# Binding an ESX-1 secretion-associated protein from Mycobacteroides

Target sequence: MRRVDNQGGEAEDQGGYVKVVVDNCGRVQSIWLDPRLSATDPSKLGPHVAAVCAQAFNQRVEQIGKIVAANADLLDQSTVDVVEAIAQRFKQ

Starting binder sequence: GNSFYAGDPDWALMVALHIFKAVLKEYKKSISDREAAAFAFEVIVSAYKKASPETRKKAREIIKEFAPEKYEELEELEKELQ

The two are predicted to dock like this:
């Protein structure tokens, strides 16, 4: 029942060296970088991490959409209203 | 969130700078881009306080090129660290 209210997002790159978590308000909560990346040029790593951030945000939006769709036929209007308000904030 | 550091604050500062640059370069005024930029700058500030003077100077030089308003914020922070 509270899964929609706590819906964050997360993404990682293919190798698992970068992990990004976005909270239920759509803010970036954490970025985890594997220590082996310390040998990587920061100027090349930066755009890569930014792309993983975008993926985490998009995953959150997709998860919210799936939860809303899965629960719409249960007529829980207060939950749908909250989720829709959150989603509308991030669609601009 | 401060889970950004994998170790060395100098390296973390440089990576955070380039995350910020990448987000601003592709900035489409979406809420997601705004939030990513805000997080990246918060990490820049946190890492800046722990970084070496040499790396702090390099960070100021780099950010001046693409975000002059944030350069001013780092200059003010540098005065506070004296």
């Amino acid at each position: 029942m509270r899964r929609v209210d706590n819906q964050g997002g997360e993404a990682e790159d293919q190798g698992g060296y970068v992990k990004v978590v976005v909270d239920n308000c759509g803010r970036v909560q954490s970025i985890w970088l594997d220590p082996r990346l310390s040998a990587t040029d920061p100027s090349k790593l930066g755009p890569h991490v930014a792309a993983v951030c975008a993926q985490a945000f998009n995953q959150r939006v997709e998860q919210i959409g799936k939860i809303v769709a899965a629960n719409a036929d249960l007529l829980d209007q207060s939950t749908v209203d909250v989720v829709e308000a959150i989603a509308q904030r991030f669609k601009q | 969130g401060n889970s950004f550091y994998a170790g060395d604050p100098d390296w973390a500062l440089m990576v955070a700078l380039h995350i910020f640059k990448a987000v601003l370069k592709e900035y489409k005024k979406s809420i997601s881009d705004r939030e990513a930029a805000a997080f990246a700058f918060e990490v820049i500030v946190s890492a800046y306080k722990k970084a070496s003077p040499e790396t702090r100077k390099k960070a100021r030089e780099i950010i001046k090129e693409f975000a002059p308003e944030k350069y001013e914020e780092l200059e003010e922070l540098e005065k506070e660290l004296q």

Every structure and binding outcome described here came from computation, and nothing was tested at the bench.

## 1. H18M

His18, in the binder's first helix, lay against Pro42 and Ser43 of the target. Replacing it with methionine was predicted to destabilize the complex severely, and the starting binder remained the parent sequence, the best design so far. The mutant could not be placed reliably on the target. A flat, polar ring may suit a proline and serine surface better than a flexible thioether chain does.

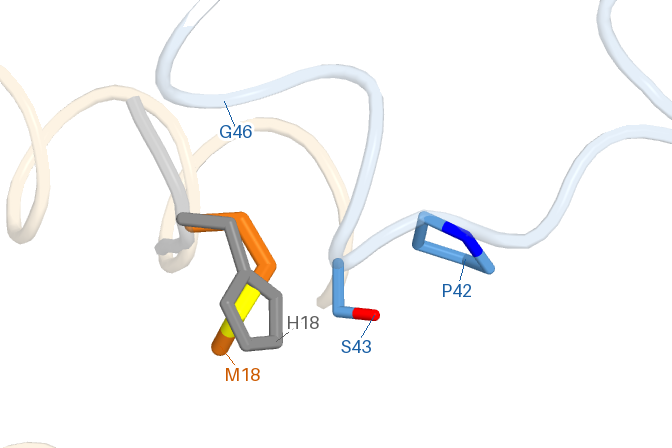
The H18M site with target Pro42, Ser43 and Gly46; in the close-ups, the old side chain is gray, the new one orange and the target's residues blue. Dashes in these pictures mark polar contacts in a single prediction; the discussion ignores those that don't recur across predictions.

## 2. F39I

From the binder's second helix, Phe39 covered Val28, Ser30 and Ile31 along the target's strand and adjoining loop. With isoleucine there, the design was predicted to bind far worse than the parent sequence. No dependable binding geometry emerged. Isoleucine is also hydrophobic, but it is shorter and branches near the backbone, so it probably could not span the same patch.

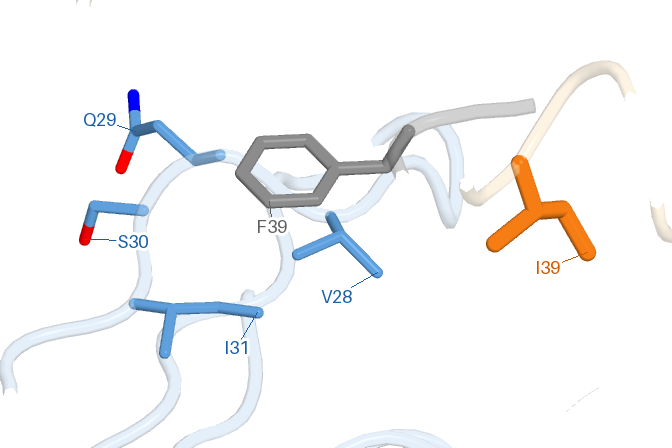
F39I overlaid on the earlier design's pose, with target Val28, Gln29, Ser30 and Ile31.

## 3. A22F

The methyl group of binder Ala22, in the first helix, touched Pro47 in a target helix. Mutation to phenylalanine was expected to reduce affinity sharply. The binder's position became uncertain, so no new contacts could be assigned. The two helices probably approach too closely here to admit a benzyl group.

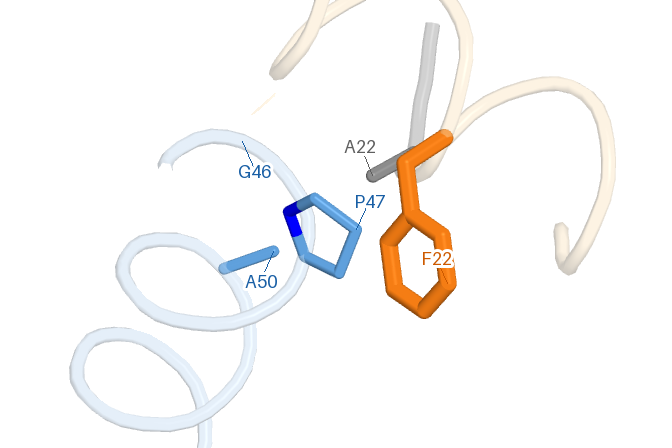
The A22F site beside target Gly46, Pro47 and Ala50.

## 4. I19E

Binder Ile19, also in the first helix, rested on target Gly46 and Val49. Glutamate in its place was expected to hurt binding badly, and the model gave no trustworthy arrangement of the two chains. Glycine leaves a hollow on a helix surface that a neighboring aliphatic side chain can fill. A carboxylate there would probably lose its water without gaining a compensating charge.

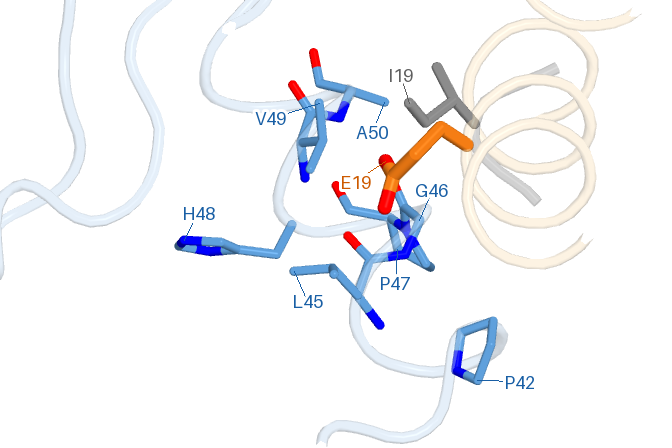
I19E overlaid on the earlier design's pose, with target residues including Leu45, Gly46, Val49 and Ala50.

## 5. W11L

Trp11, in the binder's first helix, reached Leu33, Leu37, Ser38 and Leu45 of the target. The leucine mutant was predicted to bind much worse than the parent sequence, which was still the starting binder. It had no well-defined docking position. Although the site is rich in leucine itself, a branched aliphatic group apparently lacked the breadth or flat shape to fill it.

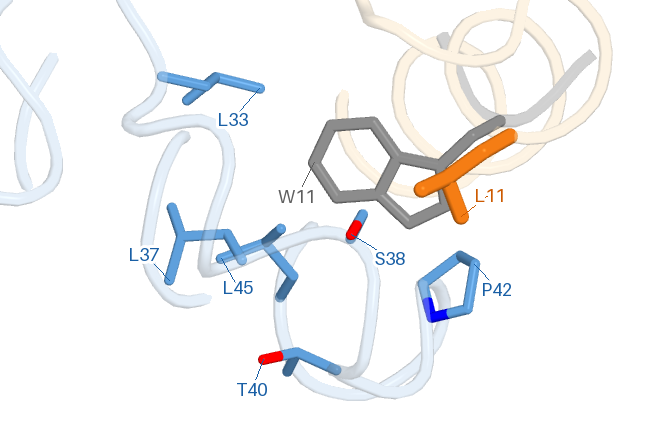
W11L overlaid on the earlier design's pose, with target residues including Leu33, Leu37, Ser38 and Leu45.

## 6. E35K

Glu35, in the binder's second helix, leaned against target Arg27. Reversing its charge with lysine left predicted affinity about the same, and the mutation was not kept. Lys35 formed a hydrogen bond to the backbone of target Cys25 and touched Gly26, Arg27 and Phe57. Either these contacts offset the loss of the negative charge, or that charge had contributed little despite the nearby arginine.

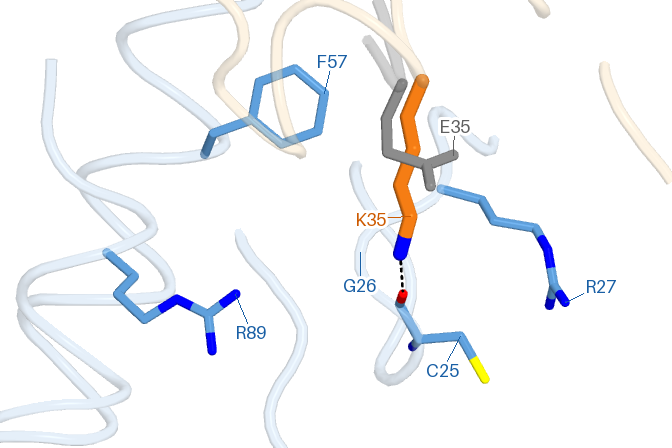
The E35K site with target Cys25, Gly26, Arg27, Phe57 and Arg89.

## 7. I31F

Binder Ile31, in the second helix, met Phe90 near the target's C terminus. Enlarging it to phenylalanine was predicted to destabilize the complex, and the parent sequence stayed in place. The modelled placement was too doubtful to show whether the two rings met. The larger, more rigid side chain may have crowded this site.

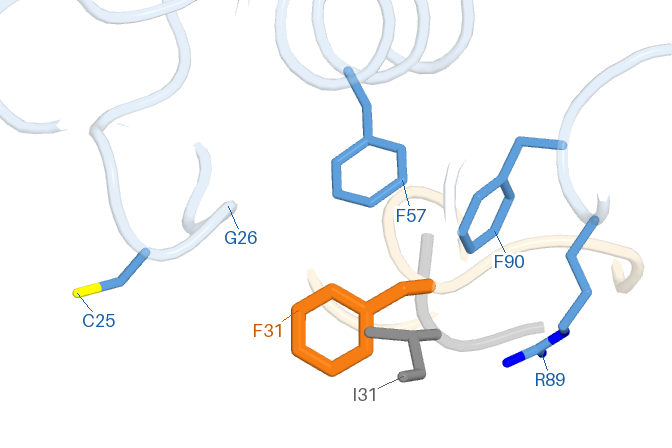
The I31F site with target residues including Phe57, Arg89 and Phe90.

## 8. S3K

Ser3, in the binder's short N-terminal strand, touched Ser30 in a strand of the target. The change to lysine was expected to enhance affinity, and this design became the parent sequence. Lys3 kept the Ser30 contact and gained a backbone-to-backbone hydrogen bond with target Ile31. Because that bond does not involve the side chain, lysine probably helped indirectly, perhaps by favoring an extended shape that paired better with the target's strand.

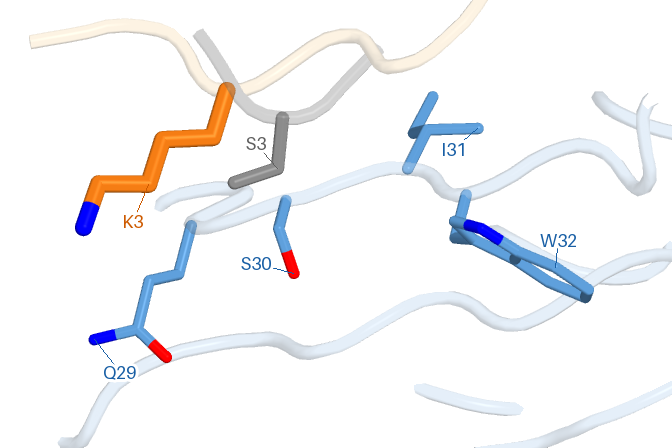
The S3K site beside target Gln29, Ser30, Ile31 and Trp32.

## 9. E35A

In the parent sequence, now carrying S3K, binder Glu35 touched target Arg27 and Phe57. Trimming it to alanine was predicted to stabilize the complex, and the mutation was carried forward. Ala35 lost Arg27 but stayed against Phe57. Alanine favors helices and can sit beside an aromatic ring without the cost of desolvating a charge. Both glutamate and lysine may have paid that cost, which would explain their similar outcomes.

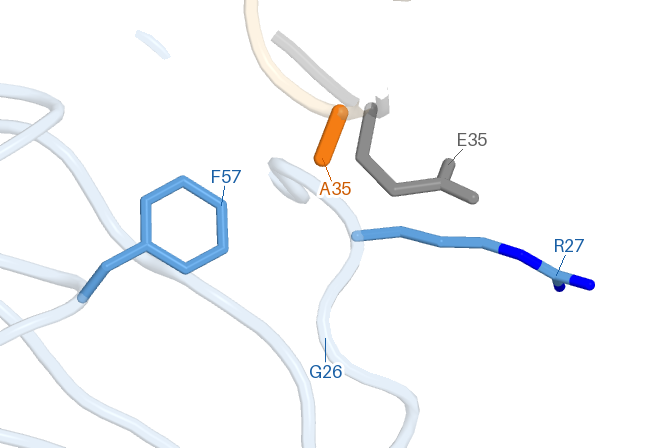
The E35A site with target Gly26, Arg27 and Phe57.

## 10. S32A

Binder Ser32 lay about one helical turn from Ala35 and also touched target Phe57. With alanine substituted, the design was predicted to bind better, so S32A joined S3K and E35A in the parent sequence. Ala32 kept the Phe57 contact, while a backbone hydrogen bond between binder Tyr5 and target Leu33 disappeared elsewhere. The contacts alone did not explain the gain. Removing a hydroxyl from a nonpolar surface and steadying the helix are both plausible reasons.

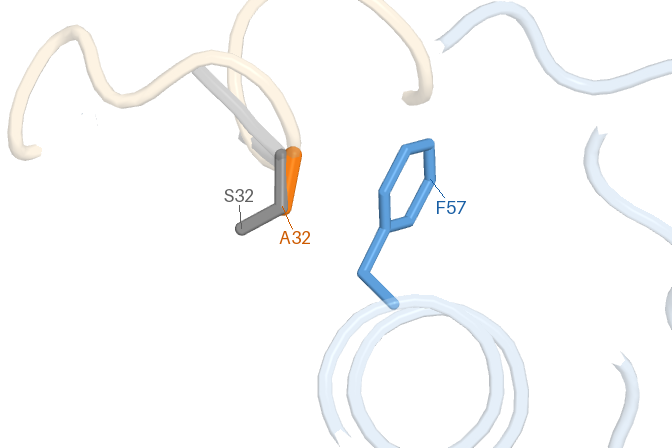
The S32A site beside target Phe57.

## 11. G7P

Gly7, in the loop between the binder's strand and first helix, had no consistent contact with the target. Proline there was expected neither to help nor to hurt, and it was not adopted. Pro7 only grazed target Ser38. The loop apparently tolerated a more rigid residue, but so marginal a contact offered little.

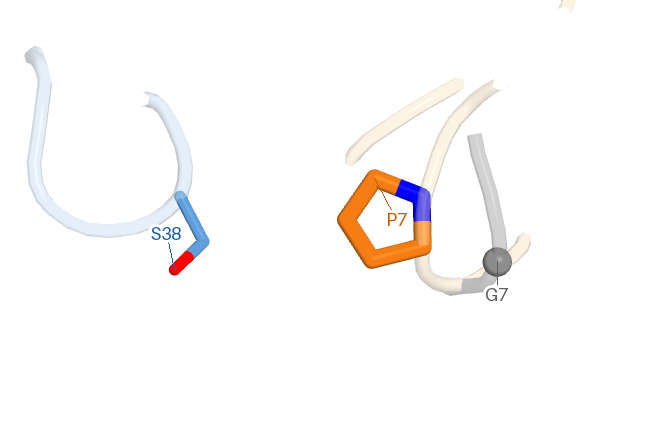
The G7P site near target Ser38.

## 12. W11F

Binder Trp11 still lay among target Leu33, Leu37, Ser38 and Leu45. Exchanging it for phenylalanine was expected to enhance affinity, and the mutation entered the parent sequence.

Phe11 gave up Leu33, retained the other partners and added Pro42. Elsewhere, binder Tyr5 regained its backbone hydrogen bond with target Leu33, binder Ala6 came against that same leucine, and binder Ala36 reached target Cys53. The smaller ring may have let the binder settle more closely. Together with W11L, this suggested that the site favors an aromatic face but does not need the full bulk of an indole.

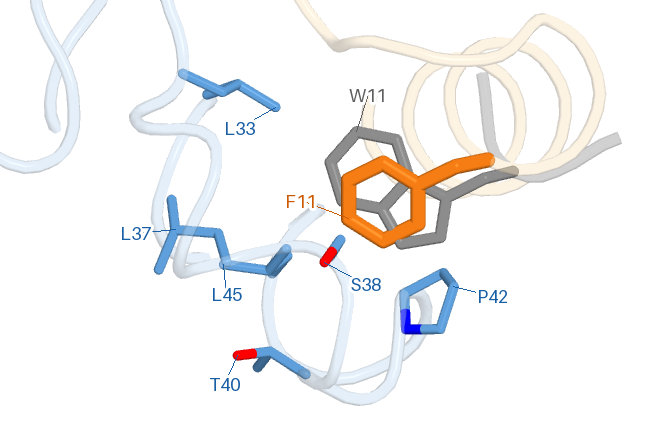
The W11F site with target residues including Leu33, Leu37, Ser38, Pro42 and Leu45.

## 13. G7P

The same loop mutation was made in the parent sequence containing Phe11, where binder Gly7 still lacked a steady partner. Predicted binding was again essentially unchanged, and glycine stayed. This time Pro7 rested against target Pro35 and Ser38, but binder Ala6 lost its contact with target Leu33. The loop may simply have traded one small contact surface for another.

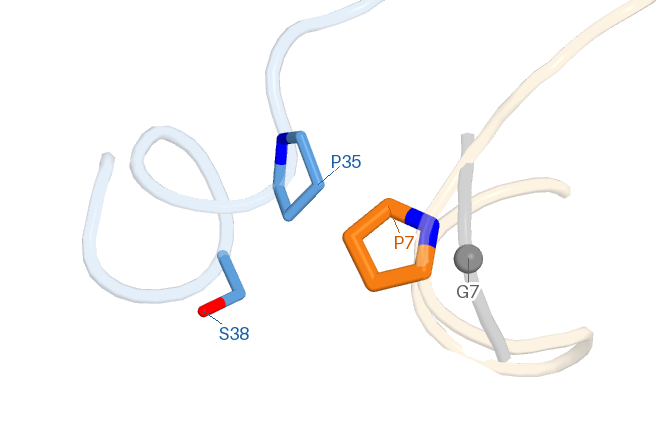
The G7P site with target Pro35 and Ser38.

## 14. N2S

Asn2, just ahead of the binder's strand, brushed target Val28 and Gln29. Shortening it to serine made no appreciable difference to expected affinity, so the parent sequence kept asparagine. Ser2 retained only a faint contact with Gln29. Neither small polar side chain seemed to contribute much at this edge of the interface.

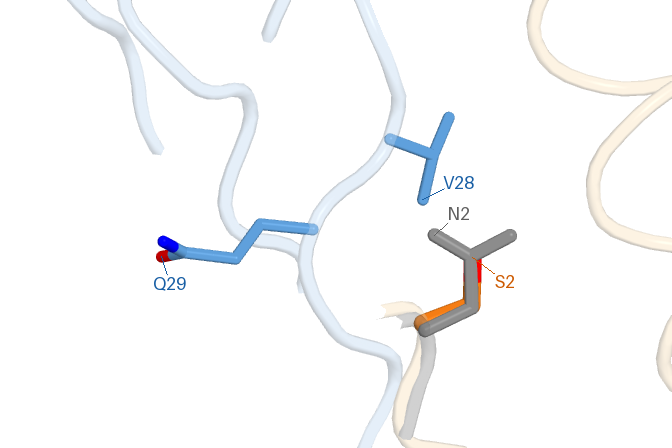
The N2S site near target Val28 and Gln29.

## 15. M14R

Met14, in the binder's first helix, lay against target Pro42. The arginine mutant was predicted to bind worse and was set aside. Arg14 still touched Pro42, so no lost contact accounted for the decline. Methionine's nonpolar chain was probably a better match for the proline ring than a chain ending in a strongly hydrated positive charge.

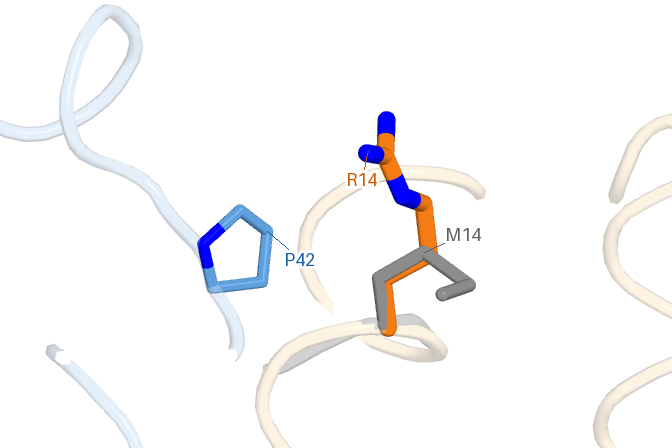
The M14R site beside target Pro42.

## 16. F4D

Phe4 projected from the binder's strand onto target Ile31 and Leu33. Mutation to aspartate was predicted to destabilize the complex greatly, leaving the parent sequence unchanged.

Asp4 touched Ile31 but no longer reached Leu33. Binder Lys3 and Tyr5 both lost their backbone hydrogen bonds with target Ile31, and Tyr5 came away from target Trp32. Aspartate is short, charged and poorly suited to strands, so it probably both uncovered a hydrophobic patch and loosened the pairing on either side.

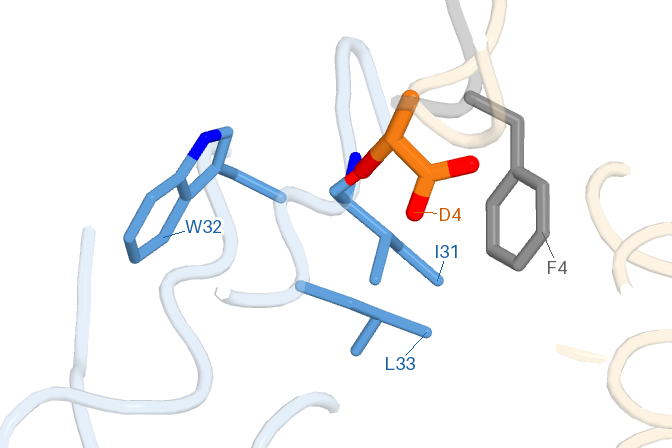
The F4D site with target Ile31, Trp32 and Leu33.

## The final design and what the target favors

The best design overall arose in design 12 and carried S3K/W11F/S32A/E35A. It was predicted to bind far better than the starting binder, and its interface was modelled with confidence.

Final binder sequence: GNKFYAGDPDFALMVALHIFKAVLKEYKKSIADRAAAAFAFEVIVSAYKKASPETRKKAREIIKEFAPEKYEELEELEKELQ

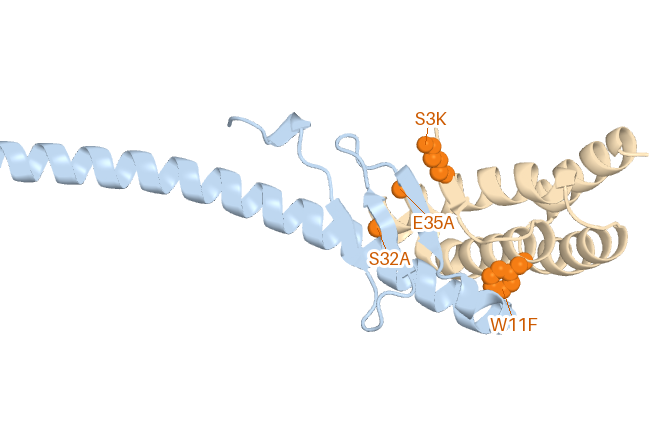
The whole final complex, with the target in pale blue, the binder in pale orange and the side chains that differ from the start as orange spheres.

The predictions favored a binder strand paired with the target's own, through backbone hydrogen bonds from binder Lys3 to target Gln29 and Ile31, and from binder Tyr5 to target Ile31 and Leu33. Between them, binder Phe4 supplied a large hydrophobic cover for target Ile31 and Leu33.

In the binder's first helix, position 11 did best with phenylalanine, facing target Leu37, Ser38, Pro42 and Leu45. Binder Met14 and His18 were preferred against target Pro42, aliphatic Ile19 against target Gly46 and Val49, and small Ala22 against target Pro47. In the second helix, the models favored alanines at 32 and 35 beside target Phe57, and the ring of Phe39 over target Val28, Ser30 and Ile31. Binder positions 2 and 7 were indifferent to the substitutions tried.

The predictions argued against placing charge on the nonpolar contacts at binder positions 4, 14 and 19, adding aromatic bulk at 22 or 31, and replacing the rings at 11, 18 or 39 with the nonaromatic side chains tried there.